# Designing a minibinder against an Okeania pentapeptide repeat protein

How does a small helical protein cover a surface where aromatic and aliphatic side chains lie among asparagines, glycines and charged groups? Burying the nonpolar parts is generally favorable, but polar groups that lose their water need new partners. This is the problem posed by our site on a pentapeptide repeat-containing protein from Okeania.

Target sequence: MTAAVERLNNEGFSLSGLKLNKTNLHDANLSGARLFQADLSEATLSRVKLTKANLVLANLSKVFFIGAELNEAYLNGANLNGANMIGIKFTKANLGGVNLSEADFDSANLDGANLRGAYLFNAKNLRNAQIKLACNWKEATYVKSTIQENNIDTLFEDNIDTISEKLIDTRRFEFQWIPEDKQAKQERIKEIEQDKDSDPENLPDCSQWE

Starting binder, 78 residues: KAREEIYEYAKEMEQQTDKETIIKLLEMMVEVLKENGDTEGYLLFKDLLKMFKEDDSGLTAEEMVKVVLFFLDKYPLR

The predicted pose of the binder on its target:
């Protein structure tokens, strides 16, 4: 599997929309790969190189990303729920709107990554020092919604091709996004800010996200 | 009212096959969000606009529309 997928990528073929769930791609070099909306759920991607890859809207739920390199990758709206991300490198990656709930961040590098709109509730081993090296971390969600406890994976797995037909149904607007408890969010942000021992020596350069 | 205008842009966007028109429609949506005072929505969709204008992502026109629709479905407009 690894050699075939690498070959397709090296020859410039898109891997977008492929079903690669539960595959073993450890150690693959997929730098620059186009994996838009690919299904990589429960795949083994340990030590994979995905530098500058397009993983926008990819399903990466419960993936094994141990030691993977995703520097400068685009993951906007991807689902990483429950992923094992021990030692992952997300330097300058775009994690905007990503579902990172229940993922394991032990030794993860978030330096300069964009966290705007990311969901990080129940994240495991996520330290305040890691958060503060990311960009737009105050615009991420660290607490679970108090309104409805639905499986967030389900919300991120909707069929995108039918979404436009649903936009007119006003009842859907009330349940399409996980409501934030803004007070709990602000209290968590304040707790992170007040943890001065976690303050970085040098603030990240976030100008690329402005 | 602002919500209805944004969804009308999204529906028009679905009928387009060129990136330039899709980017212009997204610009209009971002401006409506800004004028409506929806700061979180404005910043989120502005990030998408910036990514679409930077060709490094490699998104096709069809993929751009899918991204916009995904975030409209997941982000409740205020």
């Amino acid at each position: 599997m690894t050699a075939a997928v690498e070959r397709l990528n090296n020859e410039g073929f898109s891997l977008s929309g492929l079903k690669l769930n539960k595959t073993n791609l450890h150690d693959a070099n997929l730098s620059g790969a186009r994996l838009f909306q690919a299904d990589l759920s429960e795949a083994t991607l340990s030590r994979v190189k995905l530098t500058k890859a397009n993983l926008v809207l990819a399903n990466l739920s419960k993936v094994f990303f141990i030691g993977a390199e995703l520097n400068e990758a685009y993951l906007n709206g991807a689902n990483l729920n429950g992923a094992n991300m021990i030692g992952i490198k997300f330097t300058k990656a775009n994690l905007g709107g990503v579902n990172l709930s229940e993922a394991d961040f032990d030794s993860a590098n978030l330096d300069g990554a964009n966290l705007r709109g990311a969901y990080l509730f129940n994240a495991k081993n996520l330290r305040n020092a890691q958060i503060k090296l990311a960009c737009n971390w105050k615009e991420a969600t660290y607490v679970k919604s108090t309104i409805q406890e639905n499986n967030i994976d389900t919300l991120f797995e909707d069929n995108i091709d039918t979404i436009s037909e649903k936009l007119i149904d006003t009842r859907r607007f009330e349940f399409q996004w996980i409501p934030e408890d803004k007070q709990a969010k602000q209290e968590r942000i304040k707790e992170i800010e007040q943890d001065k021992d976690s303050d970085p020596e040098n603030l990240p350069d976030c100008s690329q996200w402005e | 009212k602002a919500r209805e205008e944004i969804y009308e842009y999204a529906k028009e966007m679905e009928q387009q096959t060129d990136k330039e028109t899709i980017i212009k429609l997204l610009e209009m949506m971002v401006e409506v969000l800004k004028e409506n005072g929806d700061t979180e929505g404005y910043l989120l969709f502005k990030d998408l606009l910036k990514m679409f204008k930077e060709d490094d992502s490699g998104l096709t026109a069809e993929e751009m529309v899918k991204v916009v629709l995904f975030f409209l479905d997941k982000y409740p407009l205020r």

Every structure here is computed, and every verdict on binding is a prediction from the modelled interface, not a measurement. Each mutant is made from the best design so far and compared with it. Target residues are labelled as such; all others belong to the binder.

## D56N

D56N is predicted to make no real difference. This loop residue only grazes target Y74, whether as an acid or an amide. Although the binder shifts on the target, the charge here seems to matter little, and the starting design stays.

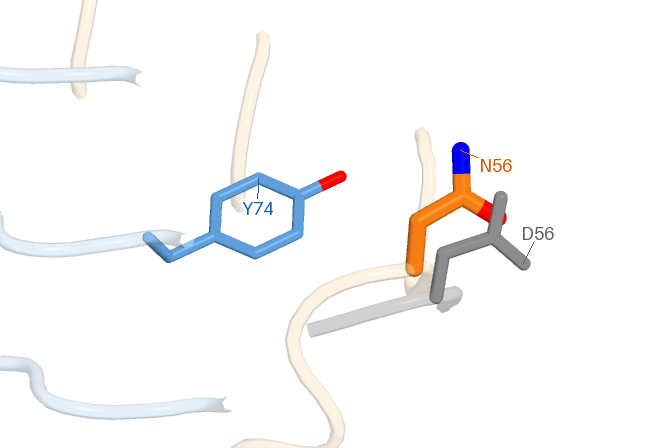
D56N beside target Y74, with the old side chain in gray, the new one in orange and the target in blue. Throughout, dashed lines are the polar contacts of just the one model drawn; the text goes by what most predictions agree on, which may be fewer bonds.

## R3G, Y7M and K66G

The mutant with R3G, Y7M and K66G comes out behind in the prediction. In helix 1, Y7 rests against target L167 and F173. In helix 4, K66 lies against target F36 and I160 and forms a salt bridge with target D161. Neither replacement holds a steady contact, position 3 has none before or after, and the binder shifts. The lost contacts plausibly explain the result, and the mutations are dropped.

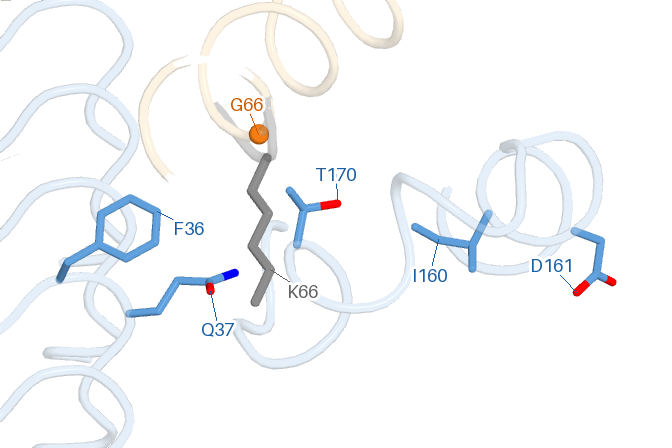
K66G with target F36, Q37, I160, D161 and T170.

## D73L

D73L is predicted to be helpful. The helix 4 aspartate touches target I163, whereas leucine settles among target F156, I160 and F175. A carboxylate is costly to bury among nonpolar groups, so a hydrocarbon of similar size probably suits this patch better. The binder also moves: F70 gains target F175, while Y7 leaves target L167 and F173. This becomes the best design so far.

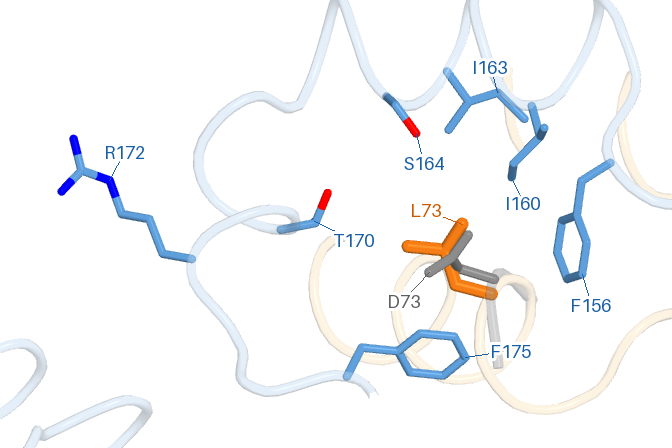
D73L amid target residues including F156, I160, I163 and F175.

## M51Y

M51Y ranks far lower and is discarded. In helix 3, methionine lies against target Y74 and N76. Tyrosine keeps target Y74 but trades target N76 for V56, and the binder's F71 also loses target N76. A rigid ring may fit poorly where a flexible chain can adapt. New hydrogen bonds from K66 and K74 do not rescue the mutant.

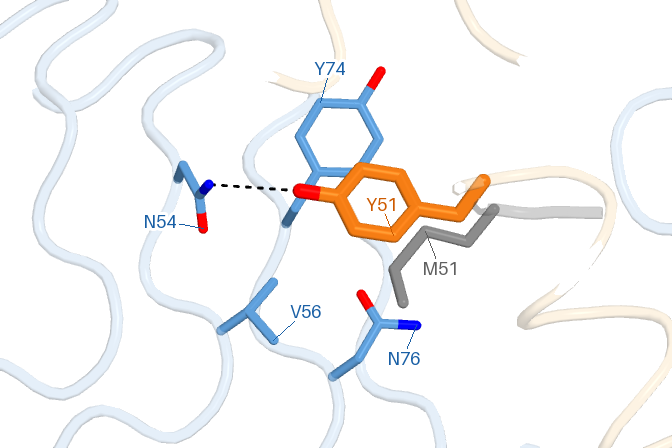
M51Y with target N54, V56, Y74 and N76.

## Y7F, A10V and K74W

Together, Y7F, A10V and K74W are predicted to be harmful. K74, in helix 4, donates a hydrogen bond to the backbone of target G97. Tryptophan reaches target G117 and W177 but gives up that bond and the contact with target Y119. Position 7 keeps target N159 and loses target I163, while position 10 has no steady partner. Either set of losses could matter, and none of the mutations is kept.

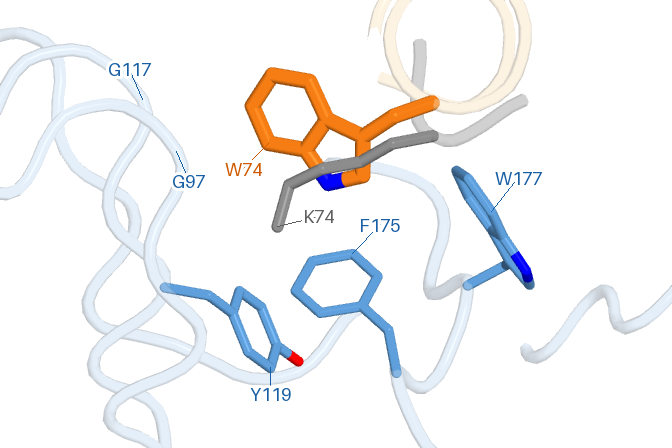
K74W with target G97, G117, Y119, F175 and W177.

## F71D, K74R and P76F

The combination of F71D, K74R and P76F ranks lower and is set aside. The F71 ring in helix 4 covers target N76, G77 and G97, and aspartate loses this contact. Glycines leave the backbone accessible to a flat ring, so this is a plausible cost. Meanwhile, R74 hydrogen-bonds to target Y119 and the target G117 backbone instead of G97, and loop residue 76 keeps target F156 but loses target L155 and W177.

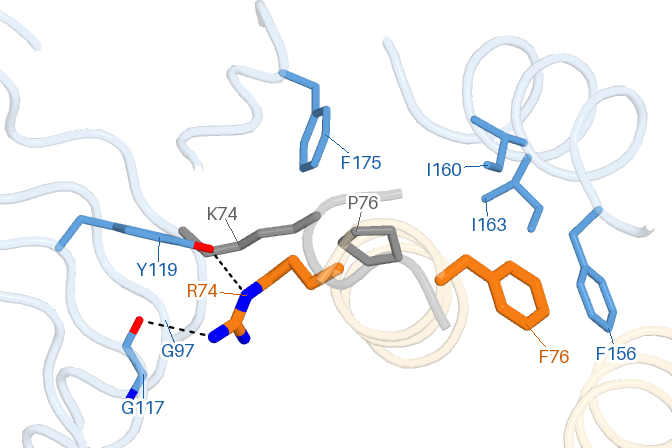
K74R and P76F with target residues including G97, G117, Y119 and F156.

## E54M, K66R and R78D

With E54M, K66R and R78D, the design comes out far behind in the prediction. Methionine cannot preserve the hydrogen bond from loop residue E54 to target Y74, and L59 loses target V56. R66 stays against target F36 and adds a hydrogen bond to target Q37; position 78 has no lasting contact either way. The loop losses are reasonable suspects, though no mutation is isolated. All are dropped.

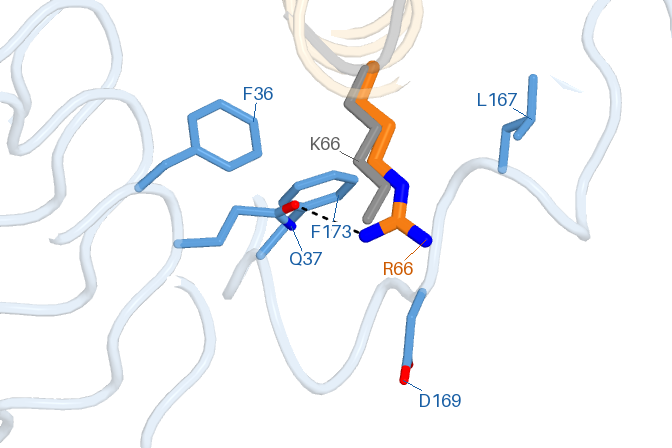
K66R with target F36, Q37, L167, D169 and F173.

## L43I

L43I is predicted to be very harmful and is not kept. Both isomers lean on target R116 from helix 3. Elsewhere, L69 loses target I163 and K74 gains target W177. Isoleucine branches closer to the backbone and may sit differently in the helix, but the contacts do not explain so large an effect.

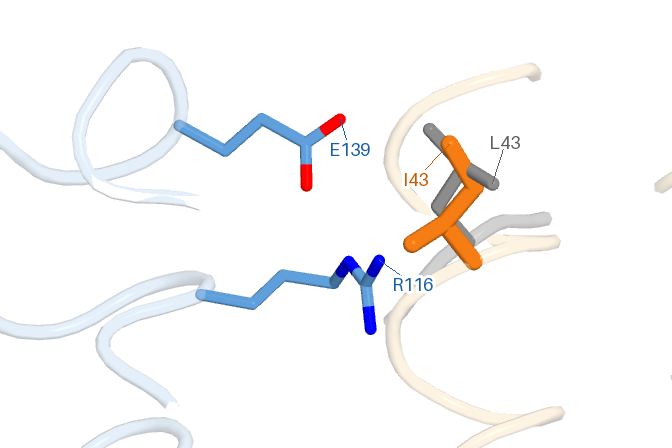
L43I with target R116 and E139.

## L43R, E54D and G58N

The mutant carrying L43R, E54D and G58N comes out ahead in the prediction. R43 still lies along target R116 and adds a salt bridge to target E139, showing how arginine can supply both packing surface and a distant charge. D54 preserves the hydrogen bond to target Y74. In the same loop, N58 retains the backbone hydrogen bond to target R34 and now rests against that residue too.

Elsewhere, M51 gains target V56 and K11 gains target L167, while L59 loses target V56 and L69 loses target I163. The salt bridge is an attractive explanation, but the credit belongs to the set, and all three mutations are carried forward.

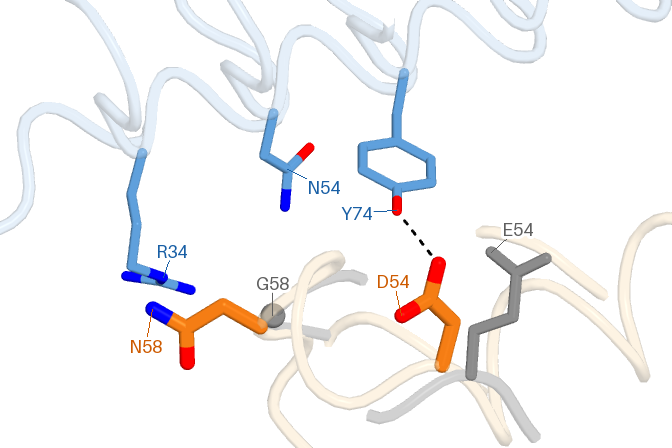
G58N and E54D with target R34, N54 and Y74.

## E27K

E27K is predicted to be harmless, with no gain. Neither side chain at this helix 2 position steadily touches the target, which probably explains why even a charge reversal is tolerated. The best design so far keeps E27.

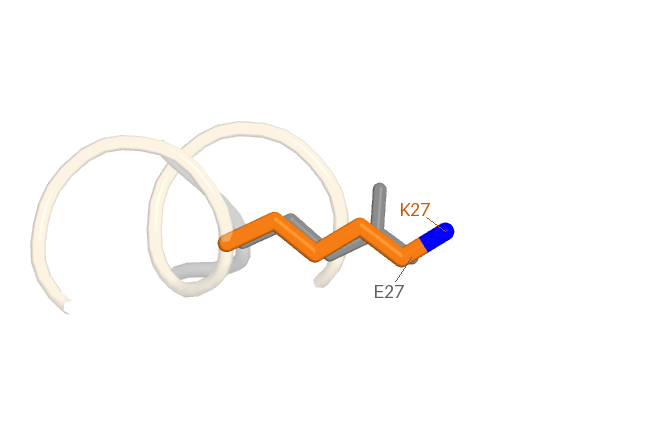
E27K, with no target residue near enough to be drawn.

## L44M, L59M and K66I

L44M, L59M and K66I together come out level in the prediction and are not adopted. Position 44 stays at the fringe near target R116, and M59 touches target F36 as leucine does. I66 keeps target F36, adds target F173 and removes a positive charge near target R172. That looks favorable chemically, yet the set brings no net benefit.

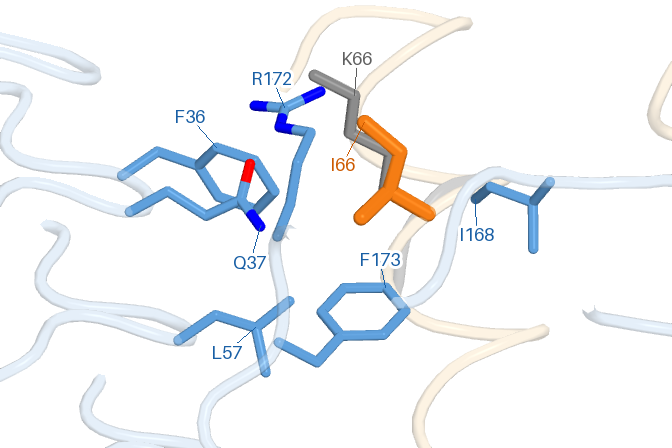
K66I with target residues including F36, R172 and F173.

## M51A

M51A ranks far lower and is rejected. Methionine spans target V56, Y74 and N76, and alanine holds none of them. The binder shifts, with Y7 losing target T162 and I163, although other contacts form. Since bulky tyrosine also fares badly, this position seems to need both reach and a particular shape.

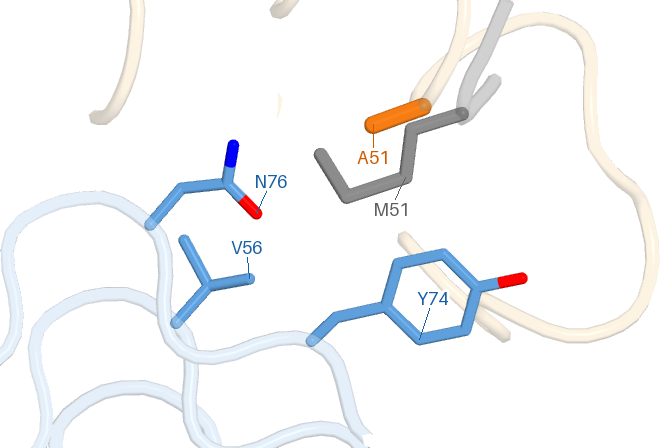
M51A with target V56, Y74 and N76.

## D54S, L69E and L72F

The prediction puts the mutant with D54S, L69E and L72F behind. Serine maintains the hydrogen bond to target Y74, so suspicion falls more on helix 4. There, L69 against target I168 gives way to a charged glutamate against nonpolar target L167, and position 72 loses its backbone hydrogen bond to target N159. The binder moves and sheds helix 1 contacts as well. The set is dropped.

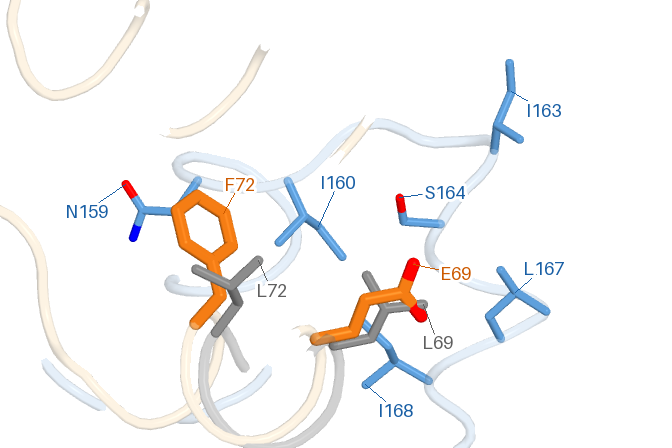
L69E and L72F with target residues including N159, L167 and I168.

## L48I, K50E and L59D

With L48I, K50E and L59D, the design ranks far lower and is discarded. The mutant cannot be placed reliably on the target, so its contacts are unknown. Beforehand, L48 brushes target N76, K50 hydrogen-bonds to the backbone of target E210, and L59 sits against target F36. Glutamate cannot replace lysine as a donor, and aspartate is a poor partner for a phenyl ring, but these explanations remain conjecture.

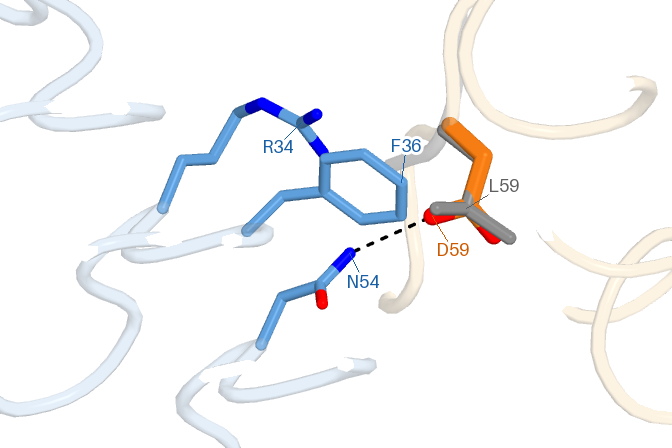
L59D with target R34, F36 and N54.

## E4K, K11V and K74R

The set E4K, K11V and K74R ranks about level and is not retained. Position 4 has no steady partner, and V11 loses lysine's contact with target L167. R74 keeps the hydrogen bond to the target G97 backbone but no longer lies against target Y119 and F175. In this combination, that lost packing appears tolerable.

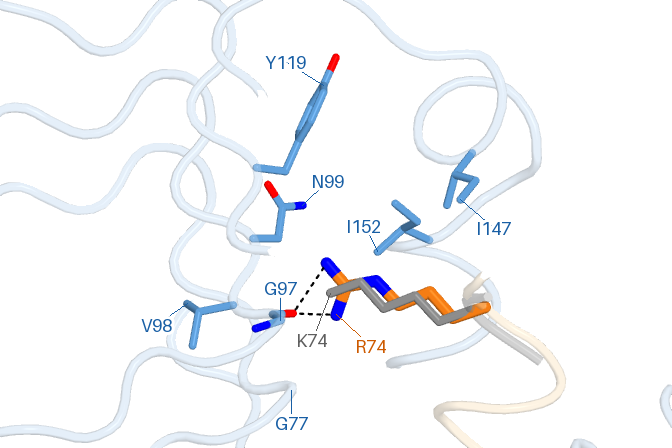
K74R with target residues including G97, V98 and Y119.

## K11Y, M51I and V67Y

Combining K11Y, M51I and V67Y is predicted to be strongly harmful. I51 holds only target N76, losing target V56 and Y74. In helix 4, V67 touches target F36 and L57, whereas tyrosine moves onto target V56 and N76, the surface M51 otherwise covers. Y11 merely skims target K166 and L167, and D47 loses its hydrogen bond to target N114. The result fits the other M51 replacements, though the accompanying mutations may contribute. None is kept.

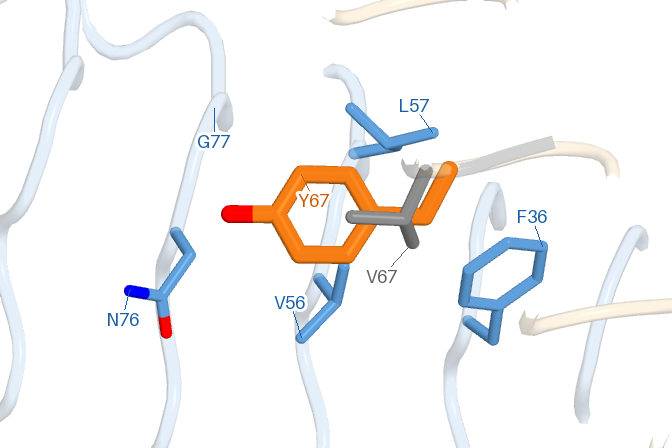
V67Y with target F36, V56, L57, N76 and G77.

## L48I, T60S and F71Y

L48I, T60S and F71Y are jointly predicted to be harmless but no better, so the best design so far stands. Positions 48 and 60 are marginal to the interface. Y71 exchanges phenylalanine's packing against target N76, G77 and G97 for a hydrogen bond to the target G96 backbone, perhaps an even trade. The result also suggests that L48I is not the main problem in the mutant with K50E and L59D.

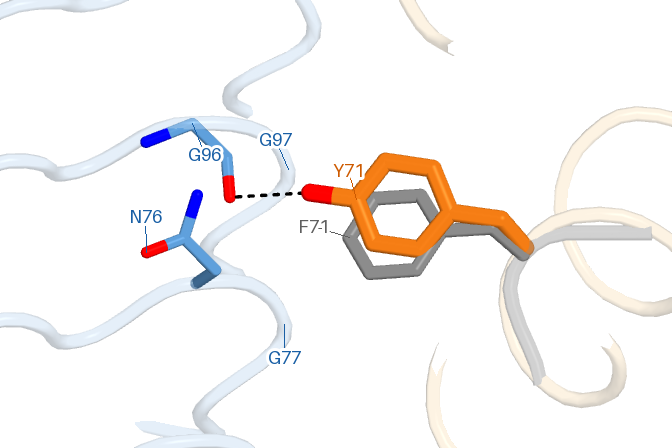
F71Y with target N76, G77, G96 and G97.

## S57A, V67T and K74R

The mutant with S57A, V67T and K74R ranks higher, and all three mutations are kept. Loop residue A57 preserves the contact with target Y74 and the hydrogen bond to target N54, which uses the binder's backbone and needs no hydroxyl. T67 only brushes target F36, V56 and L57. R74 bonds to the target G97 backbone and here also lies against target Y119 and F175.

Nearby, D54 gains packing against target Y74, and F71 against target G96. Subtly better seating may be responsible, but the contacts point to no single cause. K74R also occurs in mutants that rank lower or level, so it cannot claim the gain alone.

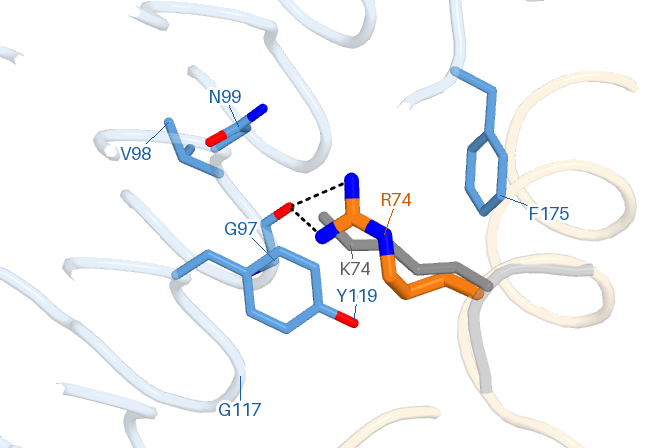
K74R with target G97, V98, N99, G117, Y119 and F175.

## The final design

The best design overall carries L43R, E54D, S57A, G58N, V67T, D73L and K74R. It comes out far ahead of the start in the prediction, and its interface is modelled with confidence.

Final sequence: KAREEIYEYAKEMEQQTDKETIIKLLEMMVEVLKENGDTEGYRLFKDLLKMFKDDDANLTAEEMVKTVLFFLLRYPLR

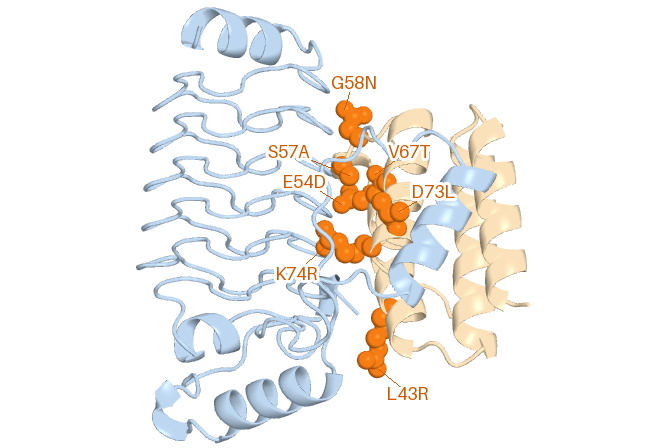
The whole final complex, with the target in pale blue, the binder in pale orange and side chains that differ from the start as orange spheres.

## What this target wants from a binder

The clearest preferences come from single mutations. The predictions favor leucine over aspartate at position 73, facing target I160, I163 and F175. At position 51 they favor long, flexible methionine across target V56, Y74 and N76. The models add further nonpolar cover: L59 on target F36, L69 on target L167 and I168, F70 among target L57, F173 and F175, and a ring at position 71 over the target's glycines.

Around these, the predictions favor polar groups with specific partners, though the evidence comes from grouped mutations and modelled contacts. R43 and D47 pair with target E139 and R116, respectively. Basic side chains at positions 50 and 74 reach the target backbone at E210 and G97, and a hydrogen-bonding side chain at position 54 meets target Y74.

The predictions disfavor alanine or tyrosine at position 51 and isoleucine at position 43. They also disfavor combinations that put acids at positions 50, 59, 69 or 71. Charge changes such as E27K and D56N, where the binder has little or no contact with the target, are predicted to cost little and to gain little.